# Tuning an antibody Fv against a DUF5405 domain-containing protein

The target, a DUF5405 domain-containing protein from Pseudomonadota: MTNVVEVNGTFAIIKVEARDSSAEALILADVKTDKETKRKYYPTRAVYSNELKLISDLINLSVNRGVFHQSITNISDVIKESHRVAELGRQALIQLNKKSELH

The starting Fv: VH: EVQLLESGGGLVQPGGSLRLSCAASGFTVSSYTISWVRQAPGKGLEWVSSIYGESGVPYYADSVKGRFTISRDNSKNTLYLQMNSLRAEDTAVYYCARDKGEGNRIDSALDVWGQGTTVTVSS VL: QAVLTQPASLSASPGASASLTCTLRSGSYIIYYAIYWYQQKPGSPPQYLLRYFSDGDKQQGSGVPSRFSGSKDASANAGILLISGLQSEDEADYYCMIQELLALVFGGGTKLTVL

Predicted complex (target, then binder):
């Protein structure tokens, strides 16, 4: 069973359940919308074995994107974005863990 | 120069075991996703297994799940495929191939391939 | 599990164009996948050619001539490899591939003959 939770409009997290001795895995995915069908889809960006590495990379990606787009222009902005993304990631992981427990 | 070299192929009886090696040079094996892809004589390509990036998450095709184990030895910069309970349909050339992405990032393009090693499962 | 279907063979003349199709079967849509193409000549491992997701999101493999290009036919639920200006060296087997979560899925391959 594959569970998807969006972190925001840019990234999503997908949980791949452990099956037949395969360990569970976490996928960091992009969020994309098809122009014609308006359906969202989530191409795989990275694969992780633990939540901490996933969240660390998510923060780094988000900060780097903010610097590139000039929405982050000082260290205070870096701190704010890092905290914001960490909290969104945490909330997404909580939702993923609830979905796993319901089945 | 970036290279992959498979070894360990041979003739084995059904039910037997064999371990393939994939030696990497020019890059660190633990920094990339690397896959095993096989090709039966006169047939197409079939994905067998991948070990994903720095995280080292293994994943397997249904046809080999429970029988094959992918692993790596970072001190030897080498990837392995342990094949147990071999069957005639496992007869193939086995390639290792590197995903273009680095670290935990996946590109999915397999841009570096080894030359392959031949496994024959026959009585 | 996704299944990619390719015609077993295709023939085309030198200088002409060949259009190799890769059809996604069962419950999903090709528009949601990047399609990867590989060339394999006899006795050699496959070589990565290109990836096509959309005109704004595509990638040419290193050293791959621009006469190789990708596209999609959404109505046929298929990816397409176009080879223009066919040369004798283009005679090879061609495989499409997609990534479905943690699995790679290859098509059955098309043998292209240049006559």
């Amino acid at each position: 069973m594959t569970n998807v939770v969006e972190v925001n409009g840019t990234f999503a997290i997908i949980k791949v359940e452990a099956r037949d001795s395969s360990a569970e895995a976490l996928i960091l995915a992009d969020v994309k919308t098809d122009k014609e069908t308006k359906r969202k889809y989530y191409p795989t960006r990275a694969v992780y074995s633990n939540e901490l590495k996933l969240i660390s990379d998510l923060i780094n990606l988000s900060v780097n994107r903010g610097v590139f787009h000039q929405s982050i222009t000082n260290i205070s902005d870096v701190i704010k974005e890092s905290h914001r993304v960490a909290e969104l990631g945490r909330q997404a992981l909580i939702q993923l863990n609830k979905k796993s427990e319901l089945h | 120069e970036v290279q992959l070299l498979e070894s360990g192929g041979g003739l084995v009886q059904p039910g037997g075991s064999l371990r393939l090696s994939c030696a990497a040079s020019g890059f660190t094996v633990s920094s990339y996703t690397i896959s095993w892809v096989r090709q039966a004589p006169g047939k197409g390509l079939e994905w067998v297994s991948s070990i994903y990036g720095e995280s080292g998450v293994p994943y397997y095709a249904d046809s080999v799940k429970g029988r094959f184990t992918i692993s790596r030895d970072n001190s030897k910069n080498t990837l392995y495929l342990q094949m147990n309970s071999l069957r005639a349909e496992d007869t193939a050339v086995y390639y290792c191939a590197r995903d273009k992405g680095e670290g935990n990032r996946i590109d999915s393009a397999l841009d570096v391939w080894g030359q392959g090693t031949t496994v024959t499962v026959s009585s | 599990q996704a299944v990619l279907t390719q015609p077993a063979s295709l023939s085309a003349s030198p200088g002409a164009s060949a259009s190799l199709t890769c059809t996604l079967r069962s419950g999903s849509y090709i528009i949601y996948y990047a399609i990867y193409w590989y060339q394999q000549k006899p006795g050699s491992p496959p070589q990565y050619l290109l990836r096509y997701f959309s005109d704004g999101d595509k990638q040419q493999g290193s050293g791959v001539p621009s006469r190789f290009s990708g596209s999609k036919d959404a109505s046929a639920n298929a990816g397409i490899l176009l080879i223009s200006g066919l040369q004798s060296e283009d005679e090879a087997d061609y495989y499409c591939m997609i990534q479905e979560l943690l699995a790679l899925v290859f098509g059955g391959g098309t043998k292209l003959t240049v006559l």

The site combined nonpolar strand residues (I14, V16, A25, I27, V47), a stretch from Y41 to S49, and charged residues including K32, D34 and E36. Antibody residues are marked heavy or light and numbered sequentially along each chain; unmarked residues belong to the target. All structures and binding effects were computed, and would need experiments to confirm them.

## 1. Heavy P58I/light Y29K

Neither heavy P58 nor light Y29 had a steady contact with the target. Changing them to isoleucine and lysine made predicted binding much stronger.

Light K29, in CDR-L1, formed salt bridges with D34 and E36, and light Y32 gained a hydrogen bond to D34. Heavy I58 only grazed S22, so charge pairing seemed the likelier cause, though the changes were not separated. Both were carried forward.

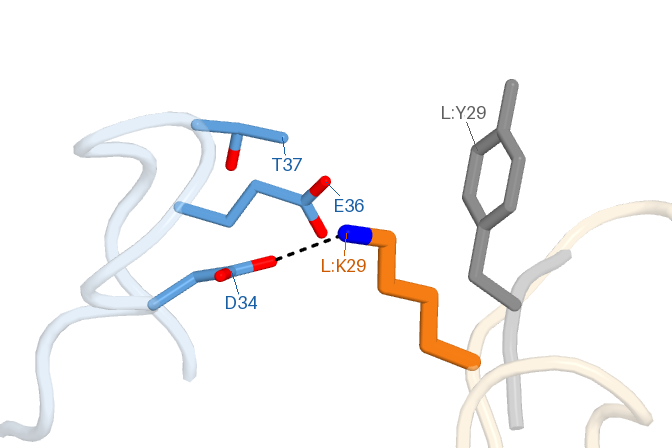
Light Y29K beside D34, E36 and T37, with the old side chain gray, the new one orange and target residues blue. Throughout, dashed lines are the polar contacts of just the one model drawn; the text follows the consensus of the predictions, so the two can differ.

## 2. Heavy R105G/light Y32F

Heavy R105 brushed R45 and A46, while light Y32 hydrogen-bonded to D34 and lay against Y41. Following these changes, the target was predicted to be bound less well than by the best design so far.

Heavy G105 kept the faint contacts. Light F32 packed against R39 and Y41 but lacked the hydrogen-bonding hydroxyl, and light K29 lost its bridge to D34. The thinner polar network may explain the decline.

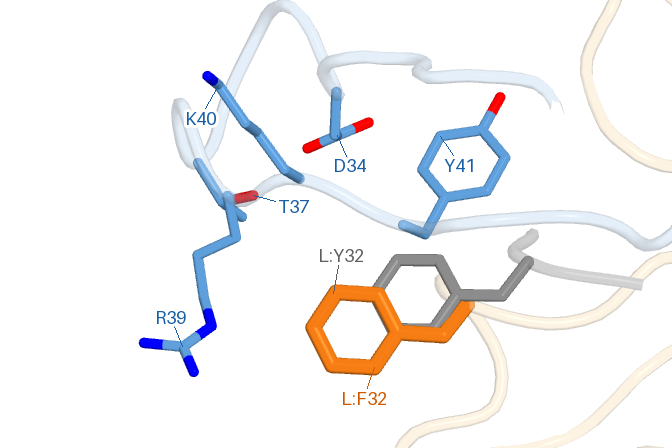
Light Y32F near D34, R39 and Y41.

## 3. Heavy I106H/light L101I

Heavy I106, in CDR-H3, touched T44 and V47 and shared a backbone hydrogen bond with R45. Light L101, in CDR-L3, rested on I14 and I27. This mutant probably bound less strongly, according to the prediction.

Heavy H106 kept those contacts, whereas light I101 exchanged its partners for T2. Either a polar ring beside V47 or the lost hydrophobic packing could have been responsible.

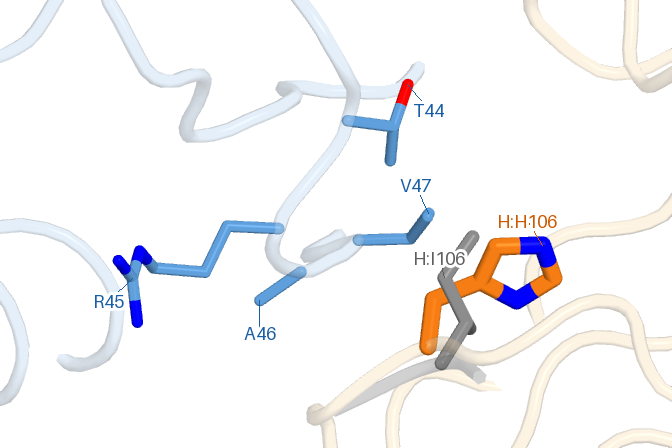
Heavy I106H alongside T44, R45, A46 and V47.

## 4. Light F53L/L102F

Light F53, in CDR-L2, contacted K32, Y41 and P43, and light L102 sat against V16, I27 and V47. The computed outcome was a greatly destabilized complex.

Light L53 retained only K32, and light Y32 lost its bond to D34. Light F102 kept its partners and added A25, so more contact did not ensure improvement. Its ring may have fitted poorly.

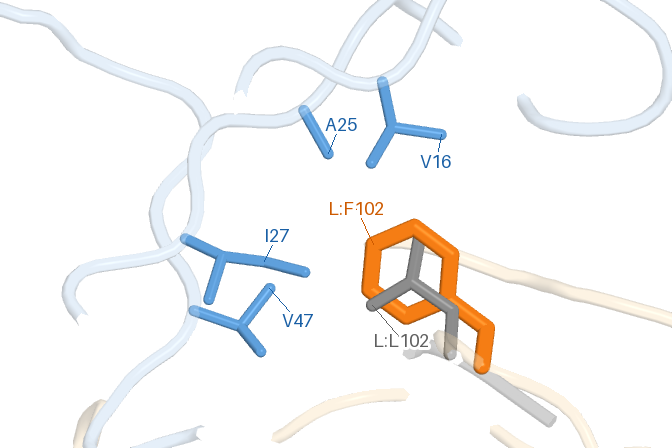
Light L102F among V16, A25, I27 and V47.

## 5. Heavy Y52H/light K29T

Heavy Y52, in CDR-H2, leaned on V47, and light K29 paired with D34 and E36. Replacing them made modelled binding weaker.

Heavy H52 still met V47, but the short, neutral light T29 had no lasting contact. The missing salt bridges plausibly outweighed new heavy-chain bonds to S22 and A23.

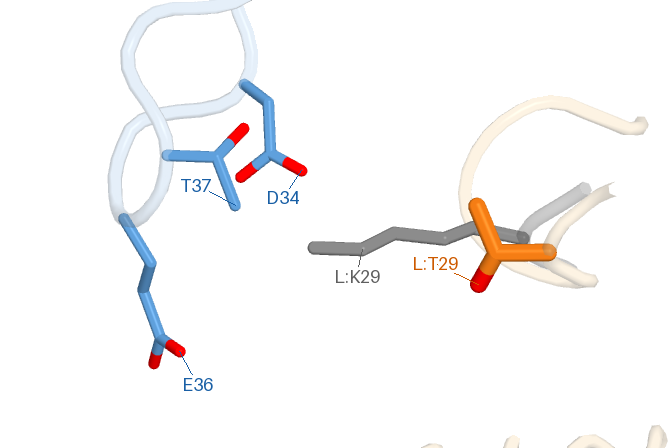
Light K29T near D34, E36 and T37.

## 6. Heavy S55F/light F53Y

Heavy S55 touched Y48 and had a backbone hydrogen bond with S49; light F53 met K32, Y41 and P43. With both replaced, the target was expected to be bound about as well as by the best design so far.

Heavy F55 spread over Y48, S49, N50 and K53, while light Y53 packed only against K32. Gains and losses may have cancelled, and neither change was kept.

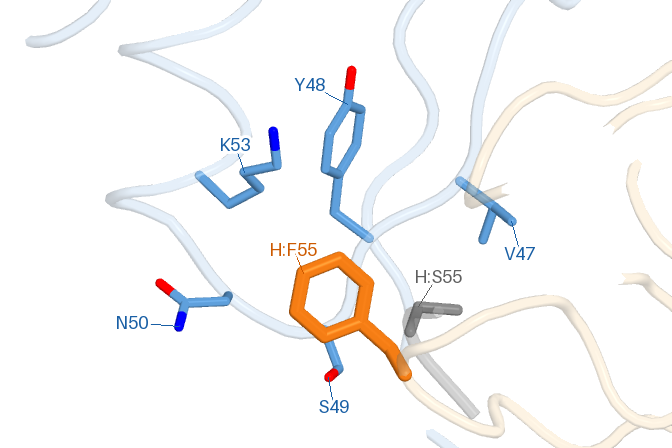
Heavy S55F beside Y48, S49, N50 and K53.

## 7. Heavy Y59F/R105K

Heavy Y59 lightly touched R19 and S22, as heavy R105 did R45 and A46. The mutant was predicted to bind about as strongly, and was set aside.

Heavy F59 grazed V16, and heavy K105 retained the slight contacts. These conservative changes at the margin apparently had little to disturb.

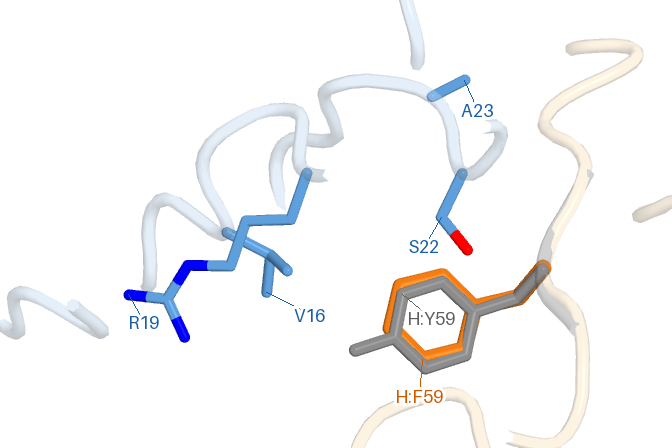
Heavy Y59F near V16, R19 and S22.

## 8. Light I31V/F53Y

Light I31 skimmed D34 and Y41, while light F53 lay against K32, Y41 and P43. The changes left the computed stability of the complex essentially unchanged, and were not retained.

Both new residues made only glancing contacts, suggesting that close packing at light 53 was dispensable.

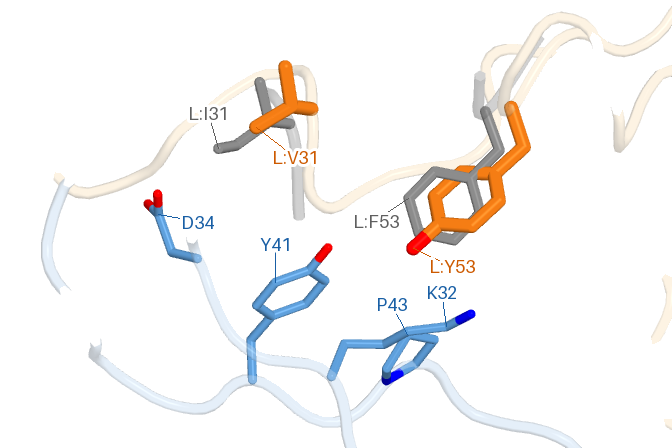
Light I31V/F53Y with K32, D34, Y41 and P43.

## 9. Light K29S/F53W

Light K29 bridged D34 and E36, and light F53 covered K32, Y41 and P43. Serine and tryptophan in their places made predicted binding weaker.

Light W53 hydrogen-bonded to Y41, but light S29 found no steady partner and light Y32 let go of D34. As in mutant 5, removing the positive charge was the likely cost.

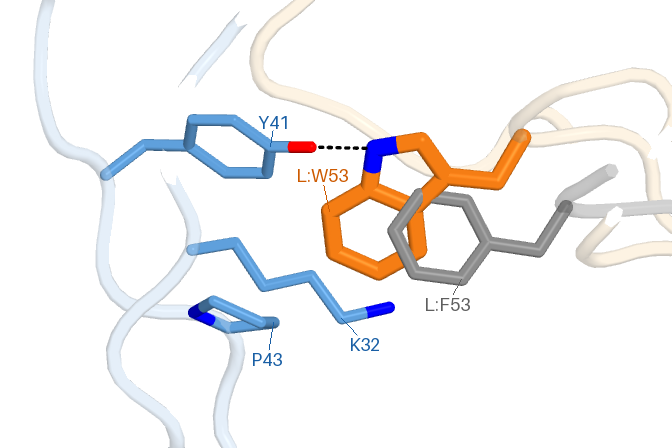
Light F53W beside K32, Y41 and P43.

## 10. Heavy S55V/light Y32V

Heavy S55 engaged Y48 and S49, and light Y32 engaged D34 and Y41. Following the changes to valine, the target was predicted to be bound far less well than by the best design so far.

Heavy V55 touched both partners without the hydrogen bond. Light V32 reached only Y41, and light K29 lost its bridge to D34. Removing both ring and hydroxyl perhaps cost more than removing the hydroxyl alone, though heavy V55 may have contributed.

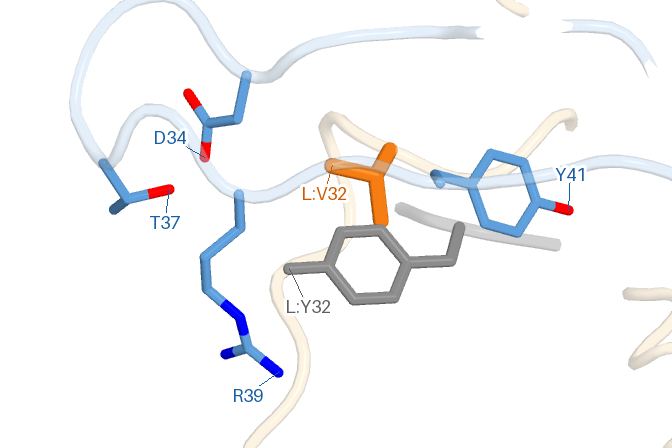
Light Y32V near D34, T37, R39 and Y41.

## 11. Heavy S55I/I106T

Heavy S55 contacted Y48 and S49, while heavy I106 packed against T44 and V47 and bonded to the R45 backbone. By the prediction, this mutant probably bound much less strongly.

Heavy I55 touched V47, Y48 and S49 but lacked the hydrogen bond. Heavy T106 kept only V47, and heavy V57 lost that partner. The smaller, polar threonine may have seated CDR-H3 poorly, although both mutants with a β-branched heavy 55 fared badly.

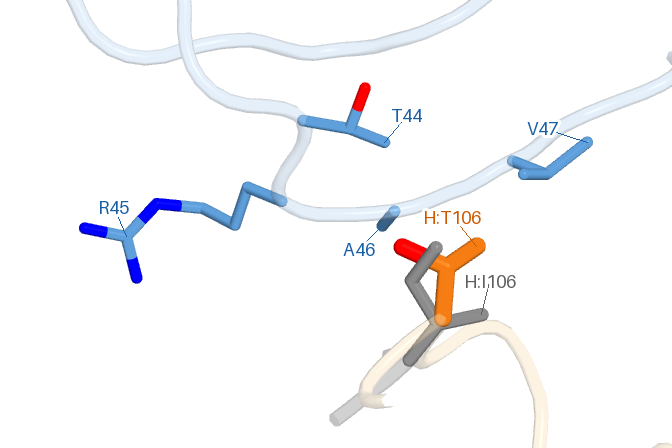
Heavy I106T alongside T44, R45, A46 and V47.

## 12. Heavy R105P/light L101G

Heavy R105 just reached R45 and A46, and light L101 covered I14 and I27. The modelled outcome was a severely destabilized complex.

The Fv adopted a different pose, with light G101 bonded backbone to backbone with V47 and heavy P105 grazing T44. Glycine removed a hydrophobic side chain and proline restricted the backbone; either might have undermined the original arrangement.

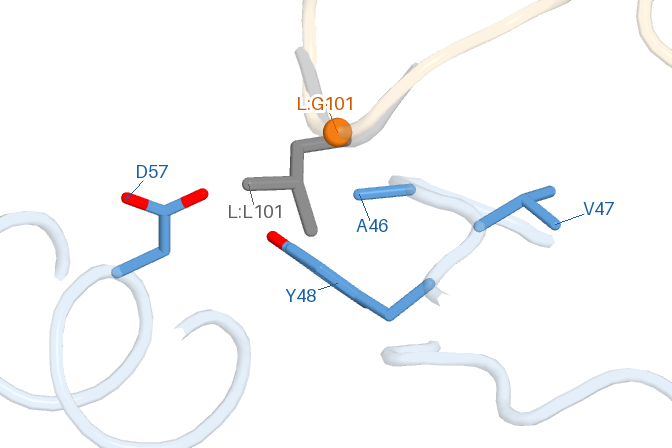
Light L101G near A46, V47, Y48 and D57, with the old binder laid onto the new pose.

## 13. Light I31G/F53Q

Light I31 brushed D34 and Y41, and light F53 rested on K32, Y41 and P43. These changes made no appreciable difference to predicted binding, and were dropped.

Light G31 remained marginal, and light Q53 hydrogen-bonded to Y41. Light K29 and light Y32 lost their bonds to D34, but the lysine kept E36 and the tyrosine gained T37. Alternative polar partners apparently sufficed.

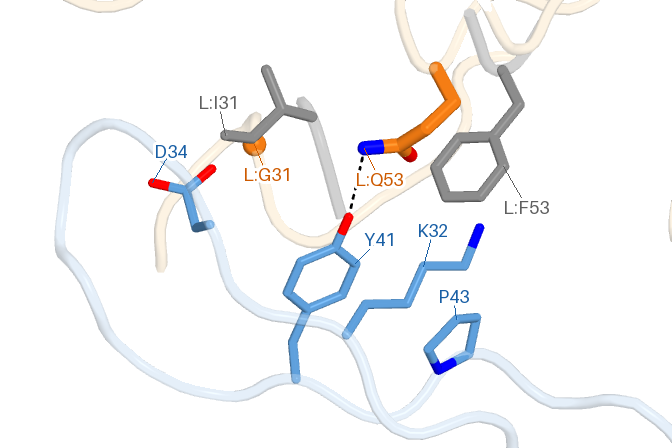
Light I31G/F53Q with K32, D34, Y41 and P43.

## 14. Heavy E54D/light K29R

Heavy E54 scarcely touched target K53, while light K29 paired with D34 and E36. Following these changes, the target was expected to be bound better than by the best design so far, and both were carried forward.

Light R29 kept both salt bridges, heavy D54 had no steady contact, and heavy Y59 gained packing against V16. Arginine's broad charged group may have spanned the acids better, but the contacts did not settle the cause.

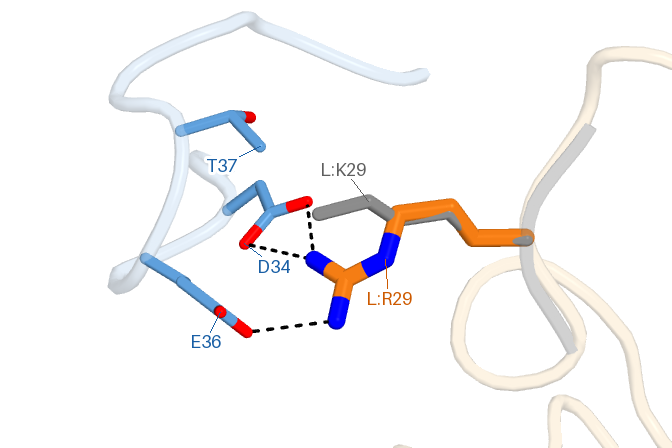
Light K29R beside D34, E36 and T37.

## 15. Heavy I106M/light L102Y

Heavy I106 now lay along R45, A46 and V47, and light L102 against V16, I27 and V47. The mutant was predicted to bind far less strongly than mutant 14.

Heavy M106 kept the backbone bond to R45 but lost V47, and light Y102 retained only V16. Poorer coverage of the hydrophobic patch was the likely reason.

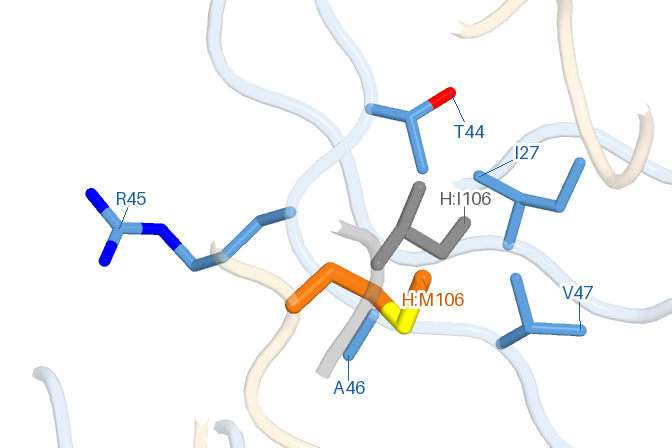
Heavy I106M near I27, R45, A46 and V47.

## 16. Light R29H/F53W

Light R29 bridged D34 and E36, and light F53 touched K32 and P43. The computed outcome was a less stable complex.

Light W53 again hydrogen-bonded to Y41, but light H29 made no steady contact and light Y32 lost its bond to D34. Histidine, mostly uncharged at neutral pH, probably could not replace arginine beside the acids.

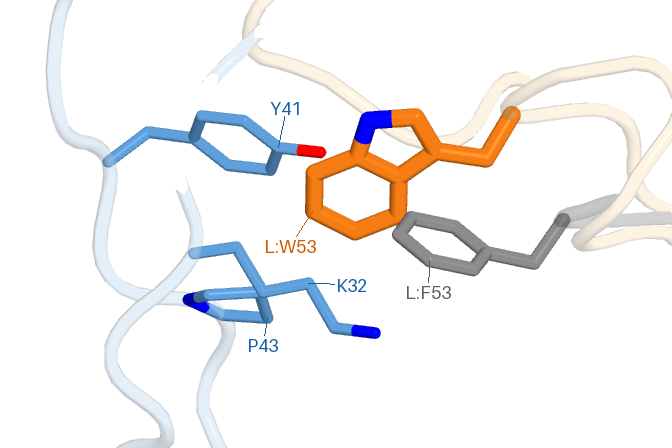
Light F53W near K32, Y41 and P43.

## What the predictions favored

The best design overall was mutant 14, which differed from the start by heavy E54D/P58I and light Y29R and was predicted to bind far more strongly.

Its sequence: VH: EVQLLESGGGLVQPGGSLRLSCAASGFTVSSYTISWVRQAPGKGLEWVSSIYGDSGVIYYADSVKGRFTISRDNSKNTLYLQMNSLRAEDTAVYYCARDKGEGNRIDSALDVWGQGTTVTVSS VL: QAVLTQPASLSASPGASASLTCTLRSGSRIIYYAIYWYQQKPGSPPQYLLRYFSDGDKQQGSGVPSRFSGSKDASANAGILLISGLQSEDEADYYCMIQELLALVFGGGTKLTVL

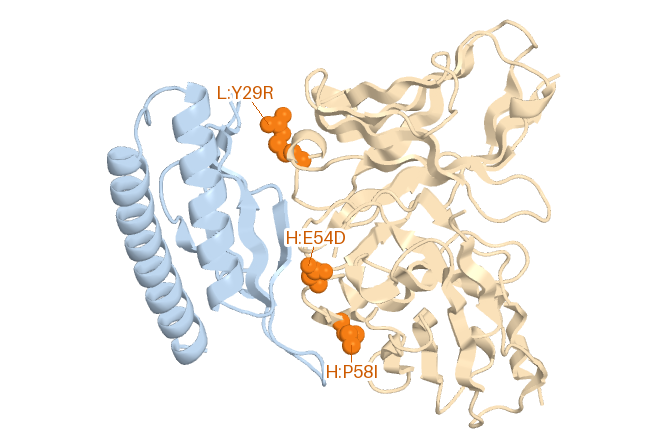
The final complex, with the target pale blue, the binder pale orange and side chains that differ from the start as orange spheres.

Because changes came in pairs, the preferences at single positions remained inferences. The predictions favored a long, positive side chain at light 29, facing D34 and E36, supported by tyrosine at light 32 with its ring on Y41 and its hydroxyl available for bonding. Across I14, V16, I27 and V47, they favored aliphatic packing from leucines at light 101 and 102 and isoleucine at heavy 106, whose backbone paired with R45. Light 31 and 53 appeared more tolerant, and heavy 55 accepted serine or phenylalanine.

The changes to avoid were those that accompanied weaker predicted binding: neutralizing light 29, trimming light Y32, placing β-branched residues at heavy 55 or glycine or proline at heavy 105, and altering the size, shape or polarity of the aliphatic residues on the hydrophobic patch.